User: The target is a putative pterin-4-alpha-carbinolamine dehydratase from Propionibacteriales.

Target sequence: MAELLTDDQIDAAIRDHLPAWKVAENALVRSVETPTFLDGIRLVATVAQLAESMNHHPDIDIRYTTITFRVSSHEAGGITNDDLVLARHIDTAAA

Starting minibinder: GPSLAELFMAEGYSESQLERKIRNAERVARRAEERGEDPSVYRRYVRQAEEALRLVRREAREAAQ

The predicted pose of the binder on its target:
Amino acid sequence: MAELLTDDQIDAAIRDHLPAWKVAENALVRSVETPTFLDGIRLVATVAQLAESMNHHPDIDIRYTTITFRVSSHEAGGITNDDLVLARHIDTAAA
Amino acid sequence: GPSLAELFMAEGYSESQLERKIRNAERVARRAEERGEDPSVYRRYVRQAEEALRLVRREAREAAQ
């Protein structure tokens, strides 16, 4: 089972590896602006496939061309390594 | 070199955790293939998880020397 990361571990991961992400309300959050609405839907579909592969799923908010991903581990009550891995995959998909 | 995702996986998960994640990801990929869906994203994740497992195993061997 995934273990909760400490605040220091999360801050270091963001600083060193996940600079587009921030912590908000006990979750990792990133907004991505896509060139078109359909590009955003394609990004969401790719992320959904990654989430299924990992059996770990983000919250996804779609507002026209702005896609906001919120990643946390509800059963653990915070942010775990699953969240870091998913965030990194989302970064690759959004690149 | 390995991607940052592979490094996070190798550093954050045990060998047994990665083995379980690979089995789950393979199951998801096979189900997609059975439905006639493009498996490329699923299969890419499997390959990355397998590479993370190889990194964990290599580090374990090197630590034992």

Advisor: The structures and binding effects that follow are all computed rather than measured, so they may be mistaken.

User: What does V28I, in the binder's second helix, do?

Advisor: It makes a far poorer predicted binder. The binder's V28 rests against target E52, and with isoleucine there is no reliable binding pose. There may be little room for an extra methyl group here. The starting design remains the parent, the best design so far and the basis for the next mutant.

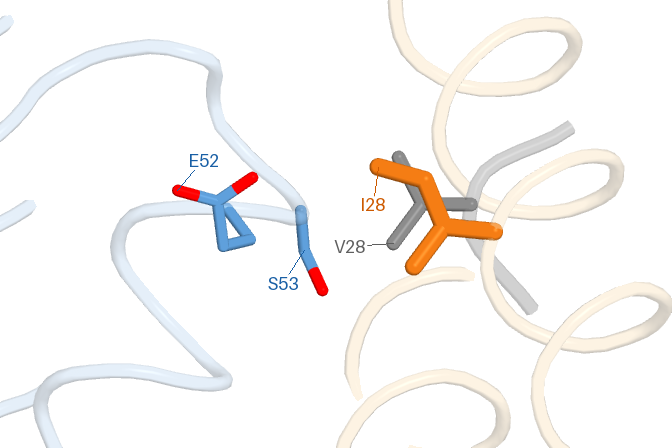
V28I is shown with the old side chain in gray, the new one in orange, and target E52 and S53 in blue. In every panel, a dashed line is a polar contact in that particular model; the text follows the consensus of the predictions, so the two can differ.

User: What about the loop replacements Y13L and D38G?

Advisor: This mutant is a much poorer predicted binder. In the parent, Y13 hydrogen-bonds to target D82 and leans on V85, while binder D38 only grazes target Q49. The mutant cannot be placed with confidence. Leucine's inability to form that hydrogen bond may matter, as may glycine's flexibility.

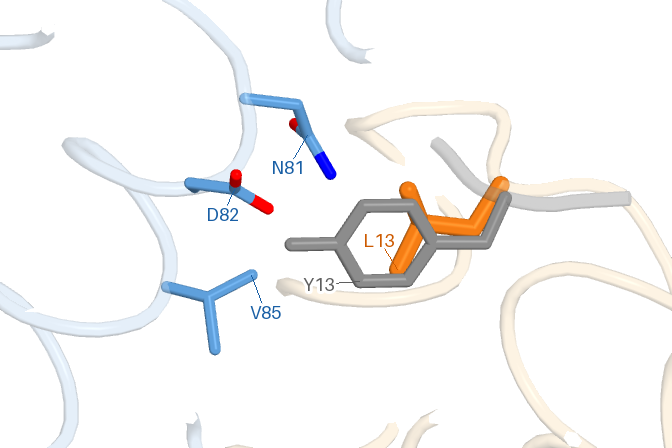
Y13L is overlaid on the parent's pose beside target N81, D82 and V85.

User: And A5Y with D38P?

Advisor: Together they give a far poorer predicted binder, with no dependable pose. A5, in the binder's first helix, sits against target R88 and H89, where tyrosine may be too bulky. Proline could also distort the binder loop near target Q49.

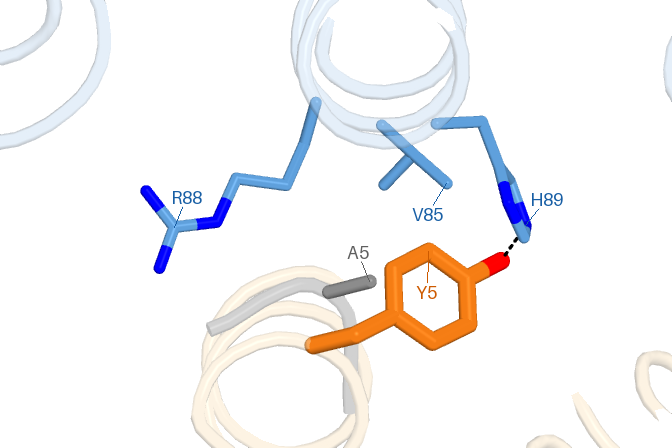
A5Y appears with target V85, R88 and H89.

User: How does A25L fare alone?

Advisor: It is a much poorer predicted binder. A25, in the binder's second helix, just reaches target S53, and leucine leaves the pose unresolved. That light contact probably marks a tight gap with little space to fill.

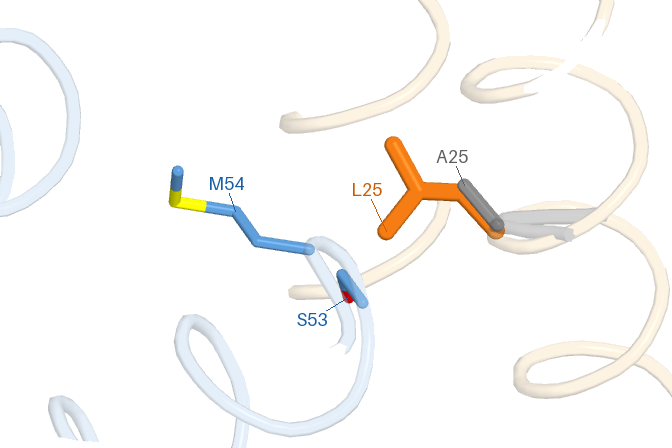
A25L is laid onto the parent's pose near target S53 and M54.

User: What happens with Y13F and V41H?

Advisor: The result is a far poorer predicted binder that finds no convincing position. Phenylalanine lacks the hydroxyl available for bonding to target D82. In the binder's third helix, histidine puts a polar ring where V41 meets target Q49 and L50. Either change could be responsible.

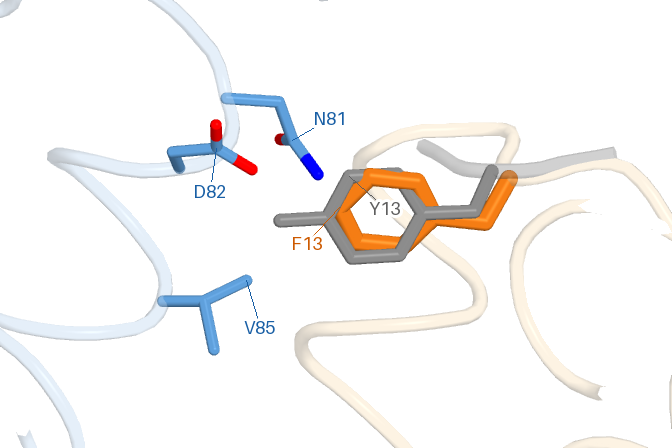
Y13F is superimposed on the parent's pose with target N81, D82 and V85.

User: What about R31E and E34R, in the second helix?

Advisor: This pair yields a better predicted binder. Neither position touches the target consistently, before or after, but binder E37 gains a hydrogen bond to target Q49. Swapping the charges may help orient that nearby glutamate. Both replacements carry forward in the new parent.

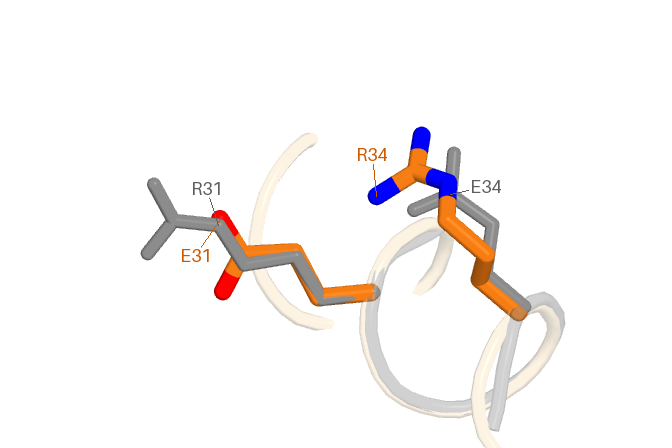
R31E and E34R are shown, with no target residue close enough to draw.

User: How do Y13Q and V41Y compare with that parent?

Advisor: They make a far poorer predicted binder, whose placement is uncertain. The parent's Y13 lies against target N81 and V85 and bonds to D82. Glutamine can form hydrogen bonds but lacks the ring's broad surface, while tyrosine at binder position 41 may crowd target Q49 and L50.

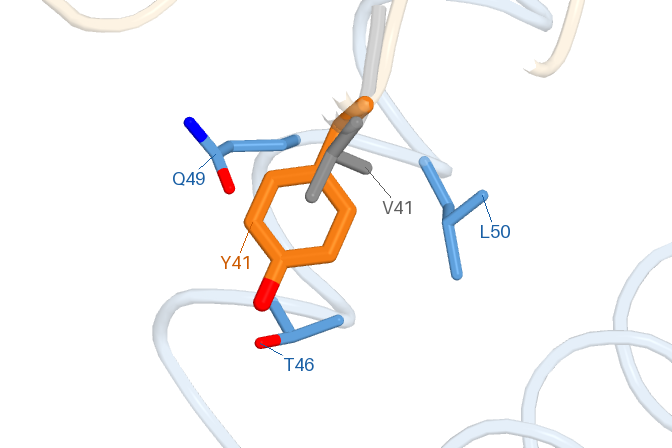
V41Y is overlaid on the parent's pose beside target T46, Q49 and L50.

User: And Y13F paired with K21V?

Advisor: That mutant is a much poorer predicted binder and has no trustworthy pose. K21, in the binder's second helix, forms a salt bridge with target D82, which also hydrogen-bonds to binder Y13. Removing both the charge and the hydroxyl may leave that carboxylate without a partner.

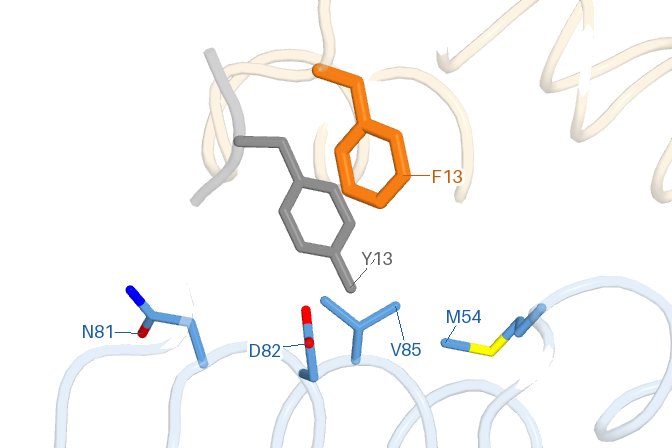
Y13F appears with target M54, N81, D82 and V85.

User: What do L4W and Q48L do?

Advisor: They give a poorer predicted binder. In the binder's first helix, L4 rests on target R88. Tryptophan keeps that contact and adds packing and a hydrogen bond with target H17. Position 48, in the third helix, grazes target H89 either way. The contacts do not explain the decline.

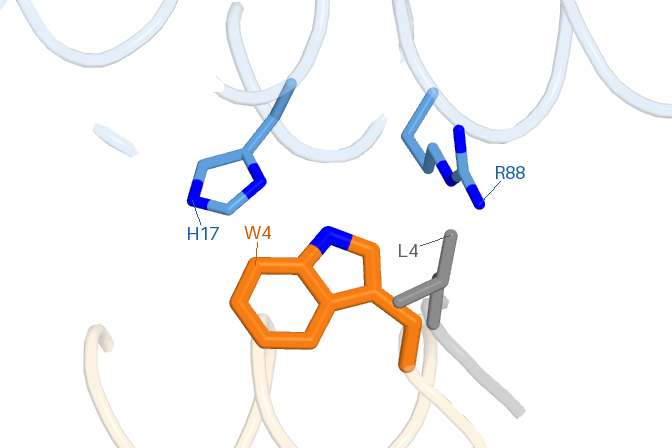
L4W is shown beside target H17 and R88.

User: What about L4A with E59A?

Advisor: This one is a better predicted binder. Alanine at binder position 4 still meets target R88, and position 59, in the third helix, has no lasting target contact in either form. Alanine's preference for helices might help, but the contacts offer no clear cause. Both replacements join the parent.

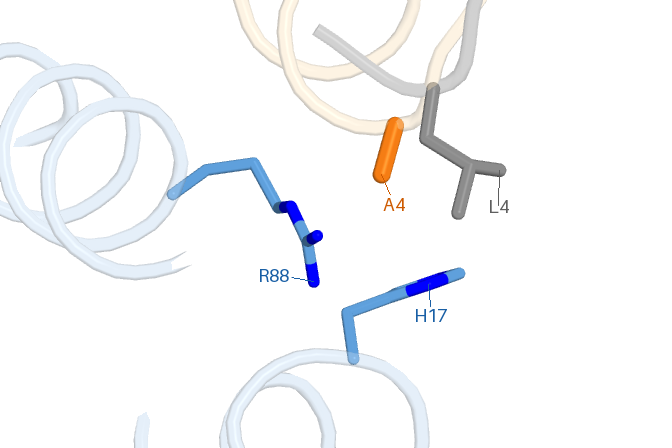
L4A is drawn with target H17 and R88.

User: How do M9I and A25P fare?

Advisor: A far poorer predicted binder results, with no reliable pose. M9, in the binder's first helix, lies against target V85, where branched isoleucine may fit less easily. Proline lacks a backbone amide hydrogen and could disrupt the second helix opposite target S53.

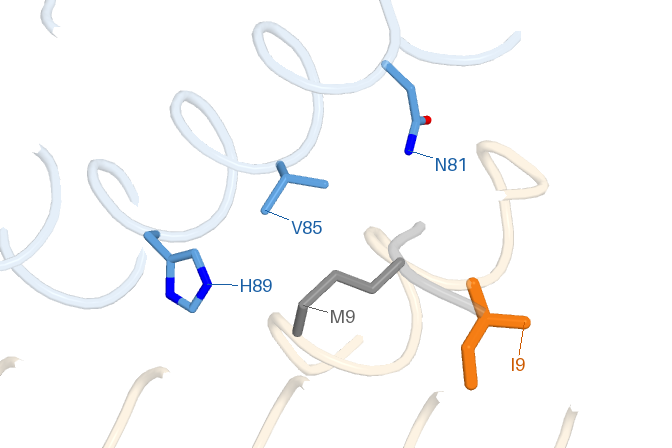
M9I is laid onto the parent's pose near target N81, V85 and H89.

User: And A5M with Y45R?

Advisor: The mutant is a much poorer predicted binder and cannot be positioned confidently. Y45, in the binder's third helix, spans target S53, M54 and H89, a patch that probably suits a ring more than a flexible, charged chain. Methionine also adds bulk where binder A5 meets target R88 and H89.

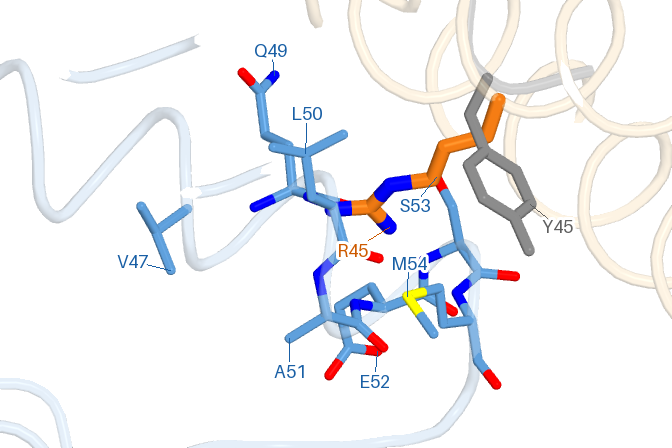
Y45R is superimposed on the parent's pose beside target residues including L50, S53 and M54.

User: What if A5S and V28S come together?

Advisor: They produce a far poorer predicted binder. Binder S5 hydrogen-bonds to target H89 in place of alanine's packing, and binder S28 loses steady contact with target E52. The pose shifts, bringing new contacts such as a salt bridge from binder E11 to target R88. However, binder F8 leaves target H17 and L84, and binder M9 leaves target V85. The gains apparently fail to offset the losses.

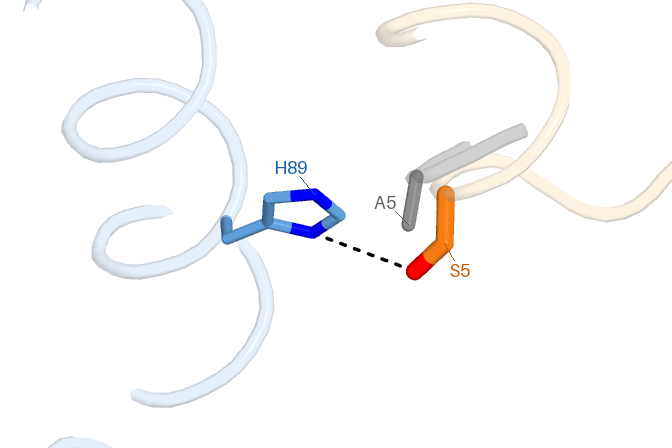
A5S is shown near target H89, with the parent laid onto the mutant's pose.

User: What does V28I do in the current parent?

Advisor: It is a poorer predicted binder here too, though the drop is smaller. Isoleucine only brushes target E52 and S53, whereas valine sits against E52, and the bond from binder E37 to target Q49 disappears. Valine seems to match this spacing more closely.

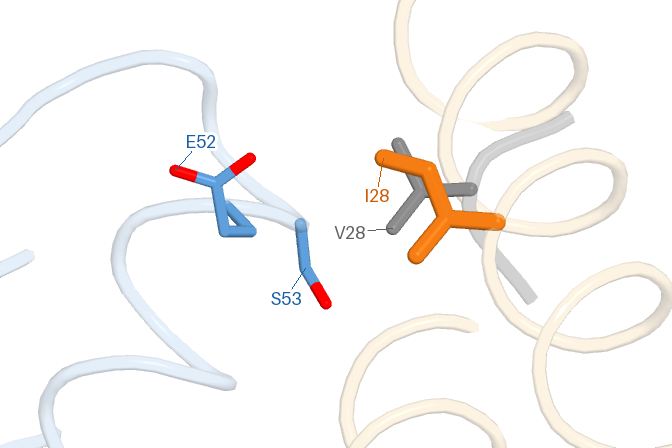
V28I appears beside target E52 and S53.

User: How about K21I with V28L?

Advisor: That combination is a far poorer predicted binder. Leucine maintains contact with target E52, but isoleucine gives up the salt bridge to target D82 and merely skims S53. Binder Y13 also loses its packing against target N81, and binder E37 its bond to target Q49. The effects of the two replacements cannot be separated.

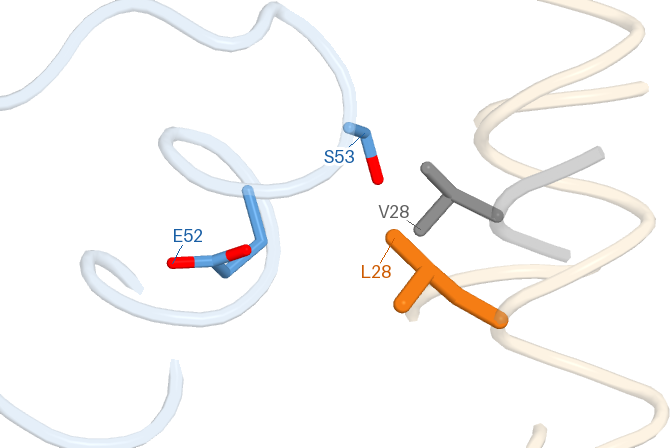
V28L is drawn with target E52 and S53.

User: What comes of F8H and A25Q?

Advisor: They make a much poorer predicted binder, with an unresolved pose. In the parent's first helix, F8 nestles among target A13, H17, L18, L84, V85 and R88, with a backbone hydrogen bond to N81. Histidine may be too polar for that largely hydrophobic patch, and glutamine too large beside target S53.

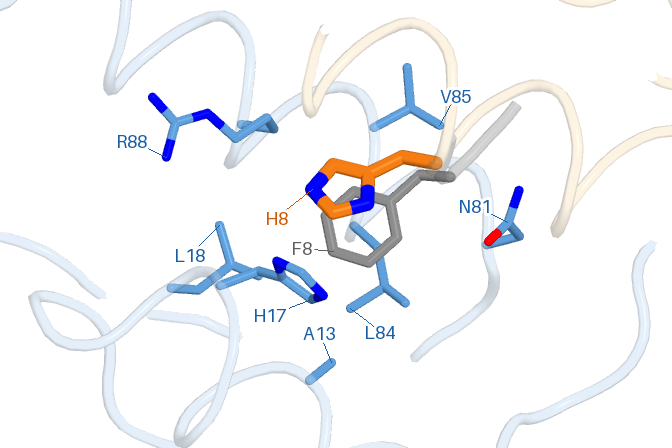
F8H is overlaid on the parent's pose among target A13, H17, L18, N81, L84, V85 and R88.

User: And Y13I with Y45T?

Advisor: This is a far poorer predicted binder, lacking a dependable pose. It loses one ring against target N81, D82 and V85 and another against target S53, M54 and H89. The shorter, branched side chains probably cannot cover those surfaces.

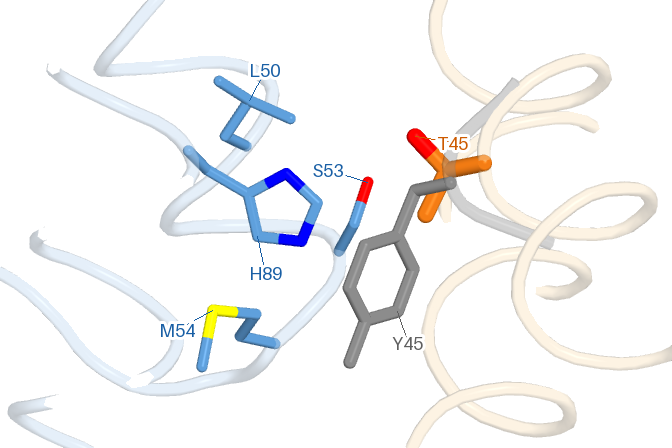
Y45T is laid onto the parent's pose near target L50, S53, M54 and H89.

User: What does K21V do by itself?

Advisor: It gives a better predicted binder and is kept. The salt bridge to target D82 goes, and valine only grazes target S53. The pose shifts so that binder L7 meets target V85, R88 and H89, while binder F8 leaves target H17, L84 and R88. This repacking may outweigh the lost charge pair. The earlier mutants that remove this lysine may therefore suffer from their accompanying Y13F or V28L, although one has a different parent and the other uses isoleucine.

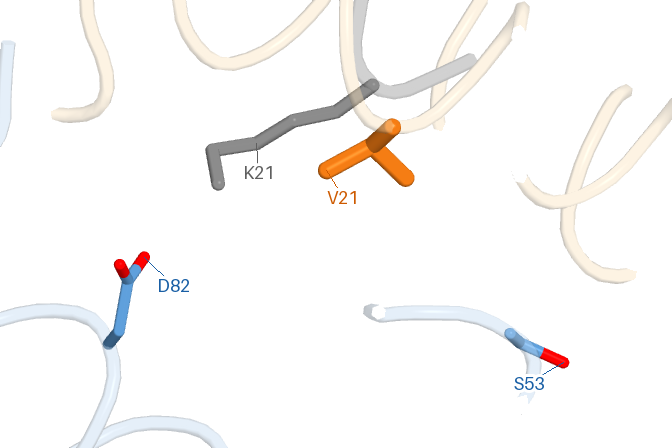
K21V is shown with target S53 and D82.

User: Which design is best overall?

Advisor: The one carrying L4A, K21V, R31E, E34R and E59A. It is a far better predicted binder than the starting design, and its interface is modelled with confidence.

Final sequence: GPSAAELFMAEGYSESQLERVIRNAERVAREAERRGEDPSVYRRYVRQAEEALRLVRRAAREAAQ

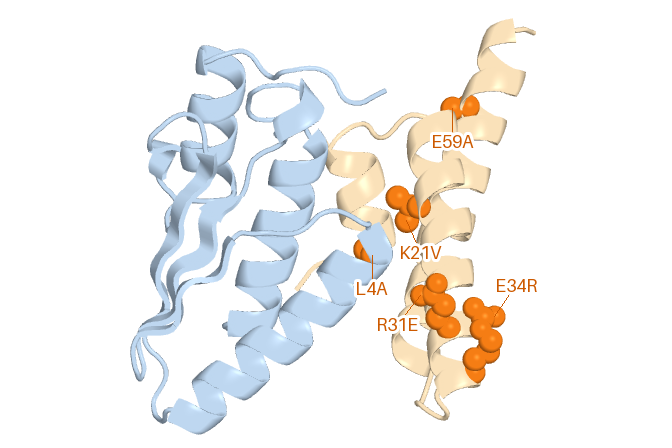
The final complex shows the target in pale blue, the binder in pale orange, and side chains that differ from the start as orange spheres.

User: What does this target want from a binder?

Advisor: The predictions favor two tyrosines. Binder Y13 covers target N81 and V85 and hydrogen-bonds to D82, while binder Y45 covers target L50, S53 and M54 and hydrogen-bonds to H89. Every mutant lacking either fares far worse, though each carries a second replacement.

Hydrophobic packing comes from binder L7 and F8 around target V85, and binder V41 and Y42 rest against target Q49. Polar side chains complete the modelled interface: binder E11 pairs with target R88, binder Q17 bonds to target N81, and binder N24 bonds to the target backbone at E52 and S53.

Opposite target E52 and S53, the predictions favor compact binder residues: alanine at 25 and valine at 21 and 28. They argue against enlarging 25 or 28 and, less directly, against added bulk at 5 or 41 or leaving target D82 without a polar partner. Extra contacts alone do not ensure a better predicted binder, and a salt bridge can be worth giving up.